An arginine on a helix of a bacterial haloacid dehalogenase lay against neighbouring tyrosines from a nanobody's CDR3, in a site that also offered acidic side chains and nonpolar patches. Every structure and effect on binding described here was a computational prediction, and none was measured.

Target sequence: MISKSVQFKNMGKKYKGLMVDLDDTLIKSQKMYDLATQHTALYVSKEYGIDSDDFFNVVNEKYKIISRTFPSTHTRHSRILVYRLALASLNIKYELSLLPKLEDMYWDYFLSHVQLYDGVIETFSILKKRGVKIAVVSDGDLSTRIRKVEAIGLIPYVDEVVASEEVIFEKPFSAIFTLALSRLGIEAHEAIMLGNNFKNDIRGAQLLGIRSGIFNPPFDANLIGQDMQSIIVPDFVINSYQDLLCEFGIKEKLLDKCP

Starting nanobody sequence: QGQLVESGGGLVQPGGSLRLSCADAGDLIGGYAMAWYRQAPGKERELVARIYNGGGINYADFVKGRFTISRDNAKSTLYLQMNSLKPEDTAMYYCAREYYRYRGGTTVDYWGQGTRVTVSA

Modelled complex:
Amino acid sequence: MISKSVQFKNMGKKYKGLMVDLDDTLIKSQKMYDLATQHTALYVSKEYGIDSDDFFNVVNEKYKIISRTFPSTHTRHSRILVYRLALASLNIKYELSLLPKLEDMYWDYFLSHVQLYDGVIETFSILKKRGVKIAVVSDGDLSTRIRKVEAIGLIPYVDEVVASEEVIFEKPFSAIFTLALSRLGIEAHEAIMLGNNFKNDIRGAQLLGIRSGIFNPPFDANLIGQDMQSIIVPDFVINSYQDLLCEFGIKEKLLDKCP
Amino acid sequence: QGQLVESGGGLVQPGGSLRLSCADAGDLIGGYAMAWYRQAPGKERELVARIYNGGGINYADFVKGRFTISRDNAKSTLYLQMNSLKPEDTAMYYCAREYYRYRGGTTVDYWGQGTRVTVSA
């Protein structure tokens, strides 16, 4: 007798791993970038007599410059490089030790106040009990990525943290995804990627045959991501972490919510 | 400046239960990671349970499902429900507000005064 379910509906496919973006997928980062910058601007204003709004604006301007100077590499996220340019452009005379101090102050504030999205811990606990391996796959330097995971209490639930620093080029380049698969010991068809960025997370993972979902997409008429040459269509959409359990075929007391 | 004040400690028999409370008149609890620590006589202070700003929870290994940390942000109150108490749980229990240092990790920036728990036959 021919197996009817495997060939017709791809039912019973078991995913062994979750690959998940960090910022604005697991943690609410958007507002924290500005708040942490403002925290450092208040310090510089007090110590050097510069208007705090002026310093804030210059820092954000120099962030764009650093980001464009180091395209597709983790260095584009460097806060210490941003503060170096900002202080120089304002002709502030400072001791070199101010640069790492501002970077530490920025991250102290960010990491102390950043919040985890609702349902992440509960969902990851269930996934882990079912033997699903979890990797955070995030652009930036490894040290800061791990510290973000630690600061929000995810260390016991996460099996791997894979940073773009380890592979040179950021998402959507394939190397970070293949490194994550290798560390989890799984193949692309056994993994699910969850992220909030259509090009970087969804397209990047789909090009390797990884099933990919978008978390909490912006409300607008264009829910489908766009590249200049193609439309990017996620394999699924979730607006709450409970919905992710359905993608792993896990049935809980919330069974009625699975499509 | 607010103050963290613990209550609910006392003497219980092995197998008994207690519920510790930590109240904050100065709104210290909202928006921060909060934790319970304990210090037995002659020992260093150790983490019991932590509740993160986003609601995540970690327990020390020795808890083994016997304790439950929770908080009520509307009342600015942190709780520790302690069940199946053992003599080795005898300690001073402290409420703590935590801050994350980029170079040093999680640190306590406010300690409560402590409430005593004694588990004895």
């Amino acid at each position: 007798m021919i197996s009817k379910s495997v060939q017709f509906k791809n039912m019973g496919k078991k995913y062994k791993g979750l690959m998940v973006d960090l910022d604005d997928t697991l943690i609410k980062s958007q507002k924290m970038y500005d708040l942490a910058t403002q925290h450092t601007a208040l310090y510089v204003s007090k110590e050097y007599g510069i208007d705090s709004d002026d310093f804030f604006n210059v820092v954000n301007e120099k962030y764009k410059i650093i980001s464009r100077t180091f395209p597709s590499t983790h260095t584009r996220h460097s806060r210490i490089l941003v503060y170096r340019l900002a202080l120089a452009s304002l002709n502030i005379k400072y001791e070199l030790s101010l640069l790492p101090k501002l970077e530490d102050m920025y991250w102290d504030y960010f990491l102390s106040h950043v919040q985890l999205y609702d349902g992440v811990i509960e969902t990851f606990s269930i996934l882990k009990k079912r033997g699903v391996k979890i990797a955070v796959v995030s652009d930036g330097d490894l040290s800061t990525r791990i510290r973000k995971v630690e600061a929000i209490g995810l260390i016991p639930y996460v099996d791997e943290v894979v940073a773009s620093e380890e592979v040179i080029f950021e998402k959507p380049f394939s190397a970070i995804f293949t490194l994550a698969l290798s560390r989890l010991g799984i193949e692309a068809h056994e993994a699910i990627m969850l992220g909030n960025n259509f090009k970087n997370d969804i397209r990047g993972a789909q090009l390797l045959g990884i099933r990919s979902g978008i978390f909490n997409p912006p409300f607008d008429a264009n829910l489908i991501g766009q590249d200049m040459q193609s439309i990017i269509v996620p394999d699924f959409v979730i607006n709450s972490y409970q919905d992710l359990l359905c993608e792993f075929g896990i049935k809980e007391k919330l069974l009625d919510k699975c499509p | 400046q607010g103050q963290l004040v613990e209550s609910g400690g006392g003497l219980v028999q092995p197998g008994g239960s207690l519920r510790l409370s930590c109240a904050d008149a100065g709104d210290l609890i909202g928006g921060y990671a909060m934790a319970w620590y304990r210090q037995a006589p002659g020992k260093e202070r150790e983490l019991v349970a932590r509740i993160y700003n986003g609601g995540g929870i970690n327990y020390a290994d020795f808890v083994k499902g016997r304790f439950t940390i929770s908080r009520d942000n509307a009342k600015s109150t942190l709780y520790l429900q302690m069940n199946s108490l053992k003599p080795e749980d005898t300690a001073m229990y402290y409420c703590a507000r935590e801050y994350y240092r980029y170079r040093g990790g999680t640190t306590v920036d406010y300690w409560g005064q402590g409430t005593r728990v004694t588990v004895s036959a």

Numbering is sequential along each chain, without an antibody scheme. The arginine was the target's Arg147, and the tyrosines were the binder's Tyr100 and Tyr102. Each trial swapped binder residues in the best design so far, the incumbent.

## Trial 1: Positions 30 and 106

The swaps were Gly30 to Ser in CDR1 and Thr106 to Phe in CDR3, where neither old residue had steady target contact. The variant was predicted to bind better and became the incumbent. Ser30 stayed uninvolved, while Phe106 rested against target Ala151. Covering that nonpolar spot was the likelier benefit, though neither swap was tested alone.

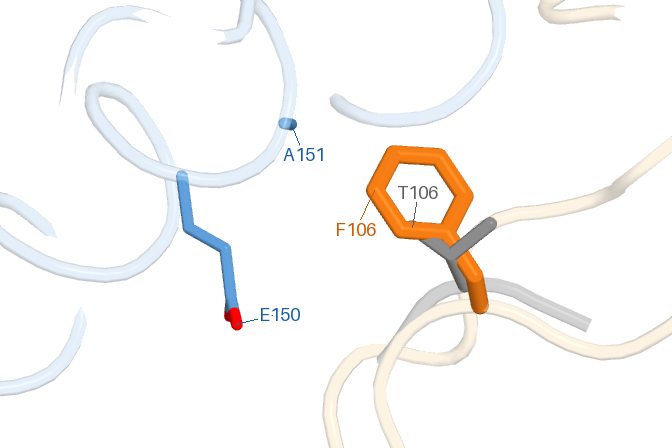
Thr106 to Phe beside target Glu150 and Ala151, with the old side chain gray, the new one orange and target residues blue. Only one of the repeated predictions is pictured each time, with dashes for its possible hydrogen bonds; the discussion ignores those that don't recur across predictions.

## Trial 2: Positions 31 and 53

Gly31 to Arg came with Asn53 to Asp. Gly31 had grazed target Ser112 and His113, and CDR2's Asn53 had hydrogen-bonded to the backbone of His113 and Val114. Predicted affinity went down. Those bonds vanished, as did packing by binder Tyr32 and Tyr99, and Arg31 only brushed the target. One possible cause was that aspartate cannot donate hydrogen bonds as asparagine does.

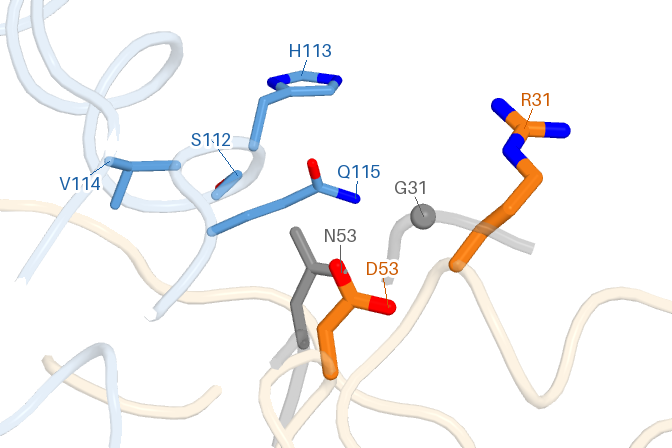
Asn53 to Asp and Gly31 to Arg near target Ser112 through Gln115.

## Trial 3: Positions 52, 56, 100 and 103

This trial combined Tyr52 to Arg, Gly56 to Arg, Tyr100 to Thr and Arg103 to Met. Tyr52 had covered target Ala151 through Gly153, and Gly56 had skimmed Ile121. Tyr100 had lain against target Leu111, Arg147, Glu150 and Ala151, while Arg103 formed salt bridges with Glu103 and Asp104. Modelled binding was severely impaired. No reliable pose emerged, so contacts could not show which swap was responsible.

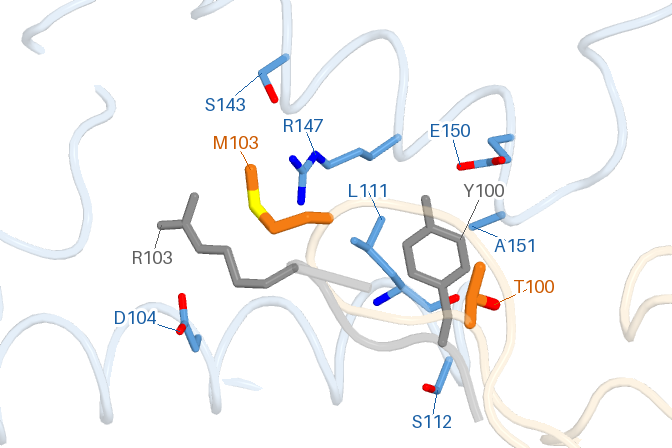
Tyr100 to Thr and Arg103 to Met, overlaid on the incumbent's pose near target Asp104, Arg147 and Glu150.

## Trial 4: Positions 31, 52, 53 and 102

Gly31 to His, Tyr52 to Asn and Asn53 to Gln accompanied Tyr102 to Gln. Tyr102 had nestled among target Asp104, Trp107, Leu111, Thr144 and Arg147. The variant was predicted to bind far worse. Gln102 made hydrogen bonds but kept packing only against Arg147, Asn52 reached only target Ile152, and salt bridges to target Asp108 and Glu103 disappeared. Small amides probably could not replace broad aromatic surfaces.

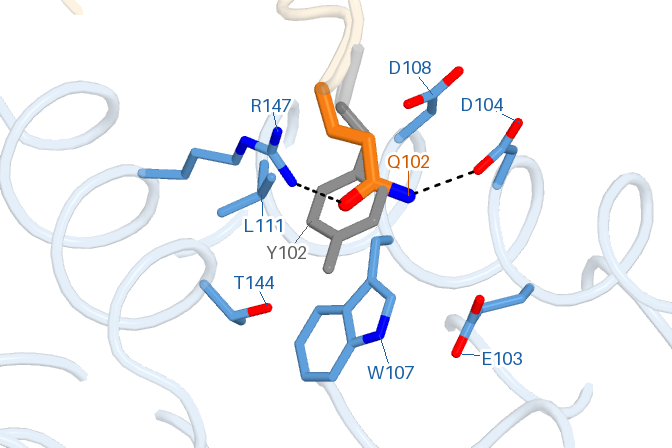
Tyr102 to Gln among target Asp104, Trp107, Leu111, Thr144 and Arg147.

## Trial 5: Position 101

The sole swap, Arg101 to Gly, replaced a residue salt-bridged to target Asp108. Computed affinity went down. Glycine scarcely reached the aspartate, suggesting that the charge pair mattered, although added loop flexibility may have contributed.

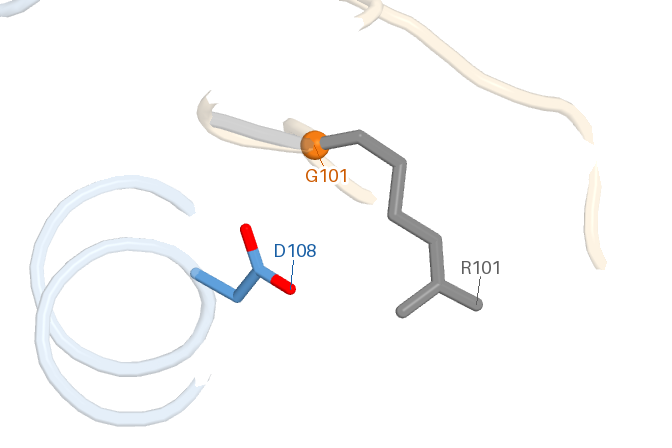
Arg101 to Gly beside target Asp108.

## Trial 6: Positions 32, 53, 99 and 103

The swaps were Tyr32 to Glu, Asn53 to Tyr, Tyr99 to Leu and Arg103 to Trp. The old residues had engaged, respectively, target His113, the nearby backbone, Asp108 and Ser112, and Glu103 and Asp104. Predicted binding was greatly impaired. Glu32 and Leu99 made no steady contact, while Tyr53 bonded to the target's Ser112 backbone and Trp103 to Asp104. These bonds apparently could not offset the lost packing and salt bridges.

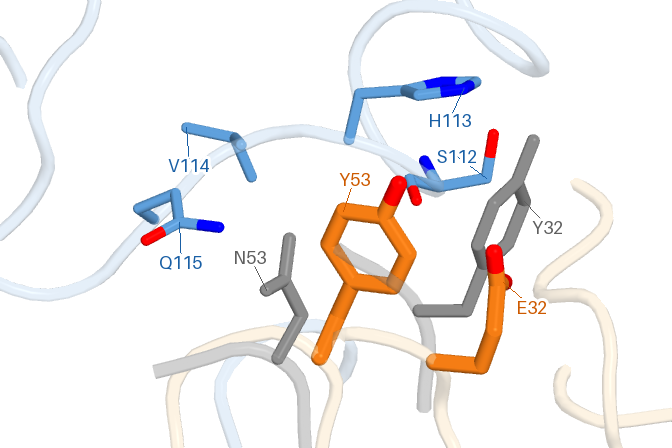
Asn53 to Tyr and Tyr32 to Glu near target Ser112 through Gln115.

## Trial 7: Position 56

Gly56 to Ala added a methyl group where the binder had only skimmed target Ile121. The variant was predicted to bind better and became the incumbent. Ala56 settled against target Ile121 and Gly153, probably filling a small nonpolar gap.

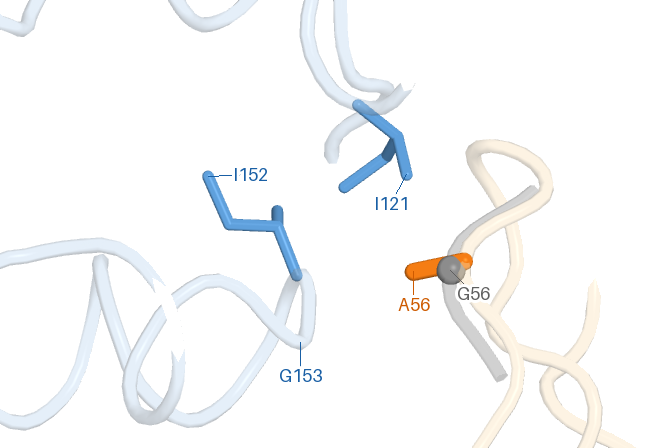
Gly56 to Ala beside target Ile121, Ile152 and Gly153.

## Trial 8: Position 58

Asn58 to Asp changed a CDR2 residue with no lasting target contact. Expected affinity held about steady, and the incumbent stayed. Asp58 merely brushed target Pro156, seemingly too peripheral for its charge to matter.

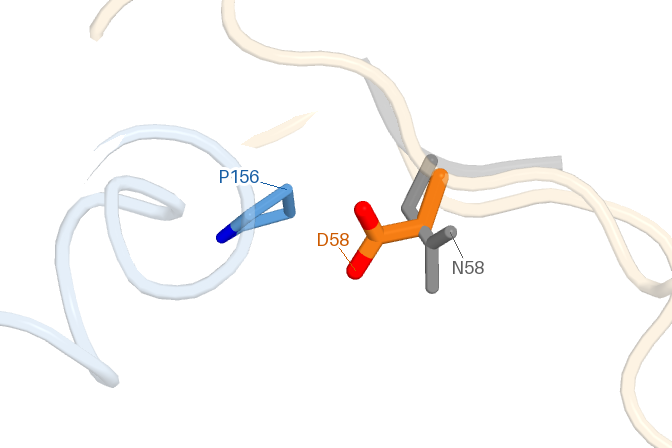
Asn58 to Asp near target Pro156.

## Trial 9: Positions 57 and 99

Ile57 to Thr was paired with Tyr99 to Ile. Ile57 had no steady partner, whereas Tyr99 had leaned on target Asp108 and Ser112. Modelled binding was essentially preserved, and the incumbent stayed. Ile99 only grazed Ser112, so the ring's packing appeared dispensable.

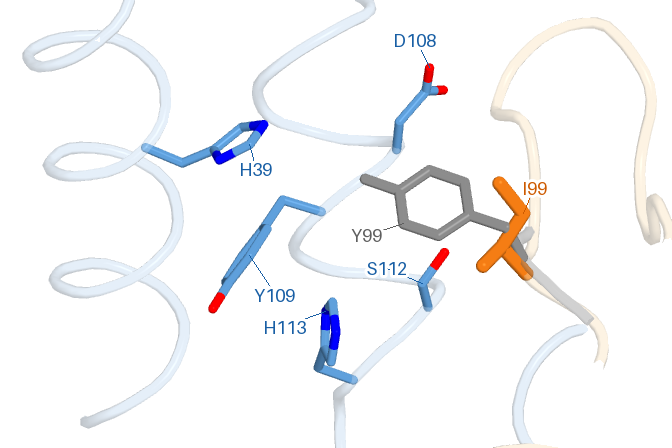
Tyr99 to Ile near target Asp108 and Ser112.

## Trial 10: Positions 52, 53, 56 and 106

Tyr52 to Ala, Asn53 to Gly, Ala56 to Tyr and Phe106 to Ser came together. The old residues had covered target Ile121 and Ala151 through Gly153 and bonded to the backbone around His113. The variant was predicted to bind far worse. It could not be placed confidently, leaving lost packing and crowding at position 56 as guesses.

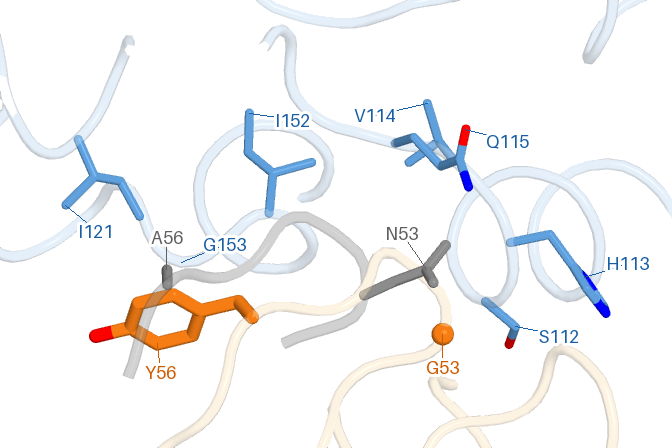
Ala56 to Tyr and Asn53 to Gly with target His113, Val114, Ile121 and Gly153.

## Trial 11: Positions 99 and 100

Tyr99 to Leu accompanied Tyr100 to Phe. Besides its packing, Tyr100 had hydrogen-bonded to target Glu150. Predicted affinity held roughly steady, and neither swap was kept. Leu99 touched target Ser112, and Phe100 retained the ring's packing without the Glu150 bond. The ring therefore seemed more important than its hydroxyl.

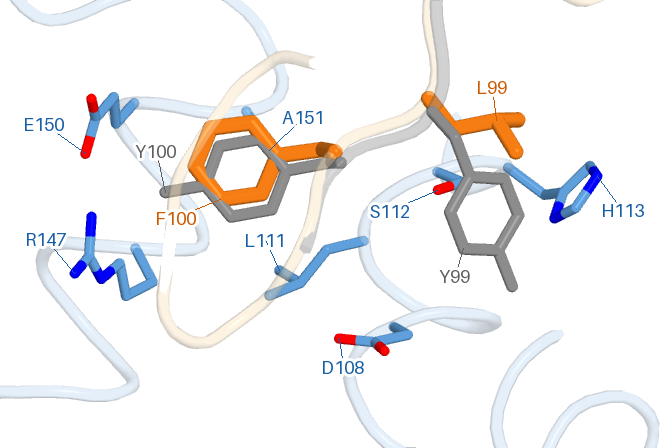
Tyr100 to Phe and Tyr99 to Leu near target Leu111, Ser112, Arg147 and Glu150.

## Trial 12: Positions 32 and 99

Tyr32 to Phe and Tyr99 to Phe each removed a hydroxyl. Tyr32 had both packed against and hydrogen-bonded to target His113. Computed binding was about preserved, leaving the incumbent in place. Phe99 kept its packing, while Phe32 hardly met His113, suggesting that this contact contributed little.

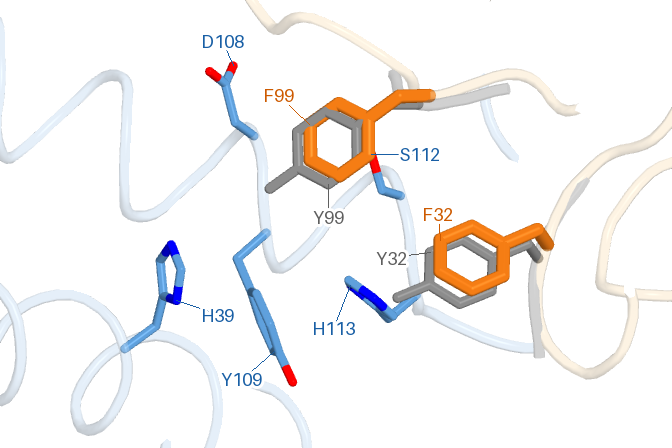
Tyr99 to Phe and Tyr32 to Phe near target Asp108, Ser112 and His113.

## Trial 13: Positions 53 and 100 to 102

The swaps were Asn53 to Asp, Tyr100 to Lys, Arg101 to Lys and Tyr102 to His. Both tyrosines had pressed against target Leu111 and Arg147, while Arg101 only brushed Asp108 in this incumbent. The variant was predicted to bind far worse. No dependable pose was available to explain why, though trading a ring for lysine beside the positive Arg147 was plausibly costly.

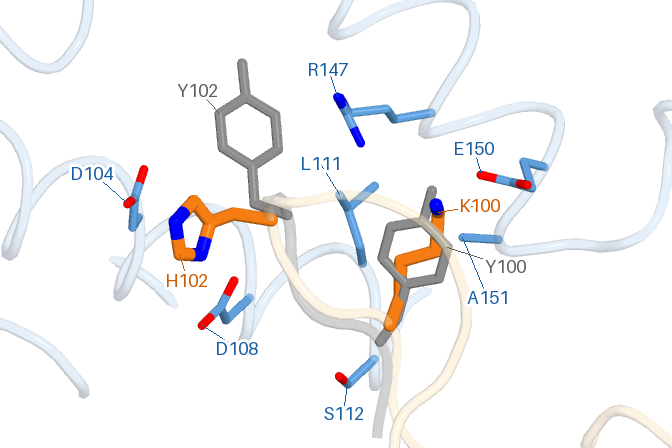
Tyr102 to His and Tyr100 to Lys, overlaid on the incumbent's pose near target Asp108, Leu111 and Arg147.

## Trial 14: Positions 33, 57, 99 and 107

Ala33 to Ile and Thr107 to Glu joined a repeat of Ile57 to Thr and Tyr99 to Ile. Of the old residues, only Tyr99 had steadily touched the target. Predicted affinity went up, and all four swaps entered the incumbent.

Ile33 lightly met target Leu111, Ser112 and Ala151, and Ile99 rested on Ser112, while Thr57 and Glu107 had no steady partners. Binder Asn53 moved its bonding to the target's Ser112 backbone and leaned on Gln115, and Phe106 reached target Glu150. Since the repeated pair had been neutral, Ile33 or Glu107 probably helped, perhaps by adjusting how the loops sat.

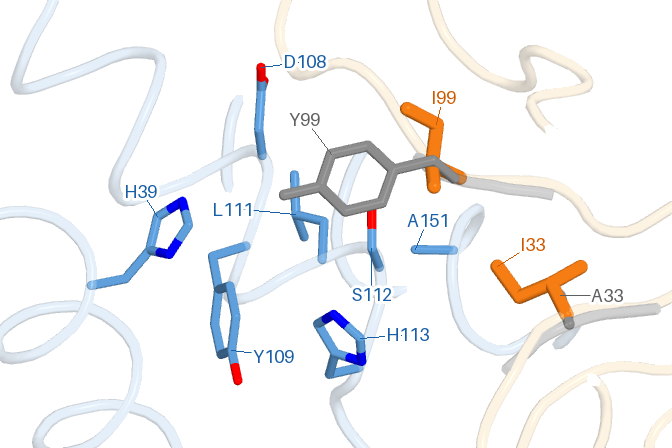
Tyr99 to Ile and Ala33 to Ile near target Leu111, Ser112 and Ala151.

## Trial 15: Positions 56 and 103

Ala56 to Val came with Arg103 to Asp. Ala56 had touched target Ile121 and Gly153, and Arg103 had paired with target Asp104. Modelled binding was severely impaired. Val56 kept the same partners, but Asp103 faced the like-charged Asp104, and the pose shifted. Repulsion was the likelier cause, though valine's bulk could not be excluded.

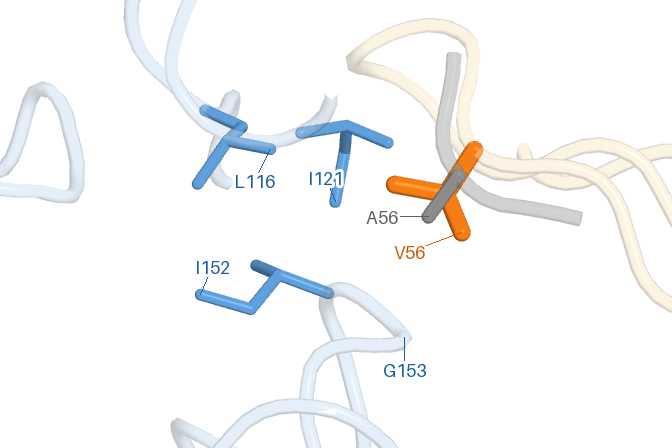
Ala56 to Val beside target Leu116, Ile121 and Gly153.

## Trial 16: Positions 33 and 106

The swaps were Ile33 to Leu and Phe106 to Leu. Ile33 had made only light contacts, while Phe106 had covered target Glu150 and Ala151. The variant was predicted to bind worse. Leu33 settled on target Ser112, but Leu106 lost steady contact, suggesting that this patch needed the ring's reach, although the swaps were not separated.

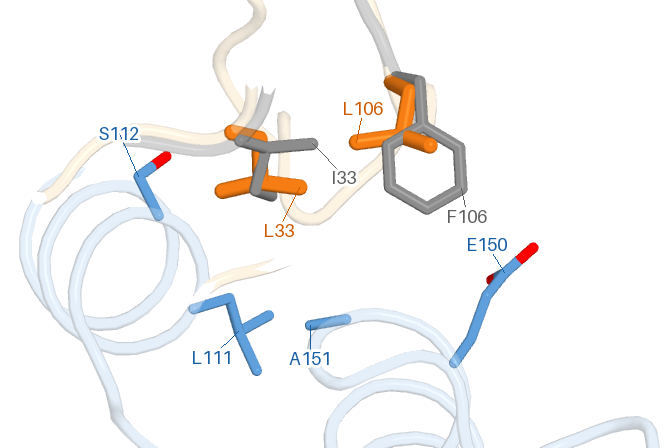
Ile33 to Leu and Phe106 to Leu near target Ser112, Glu150 and Ala151.

## The resulting design

The best design came from trial 14: QGQLVESGGGLVQPGGSLRLSCADAGDLISGYIMAWYRQAPGKERELVARIYNGGATNYADFVKGRFTISRDNAKSTLYLQMNSLKPEDTAMYYCAREIYRYRGGFEVDYWGQGTRVTVSA

It carried Ser30, Ile33, Ala56, Thr57, Ile99, Phe106 and Glu107, and was predicted to bind far better than the start, with a confidently modelled interface.

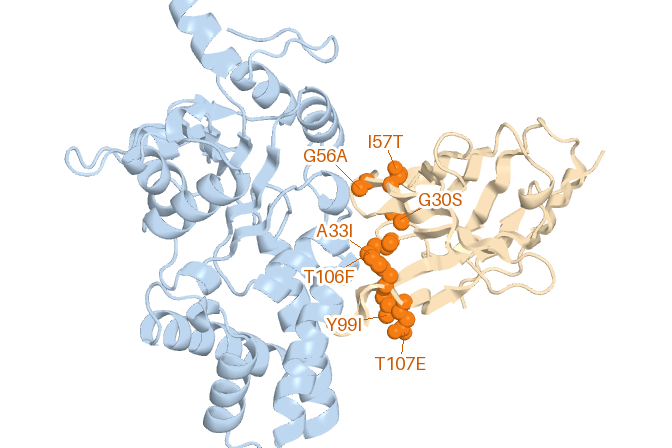
The final complex, with the target pale blue, the binder pale orange and side chains that differ from the start as orange spheres.

## What the predictions favored

The predictions favored aromatic rings at binder positions 100 and 102 against target Leu111 and Arg147, and at 52 and 106 over target Glu150 through Gly153, though this evidence came from combined swaps. They also favored arginines at 101 and 103 facing target Asp108 and Asp104, asparagine at 53 for bonding to the target's backbone, and a compact alanine at 56. Isoleucine at 33 may have helped, position 99 accepted several hydrophobic residues, and the hydroxyls at 32 and 100 appeared optional.

The modelled results argued against acidic residues at binder positions 53 and 103, removing the side chain at 101, and trading the central rings for smaller or charged groups. Anything larger than alanine at 56 appeared only in combinations that fared far worse, so it deserved caution.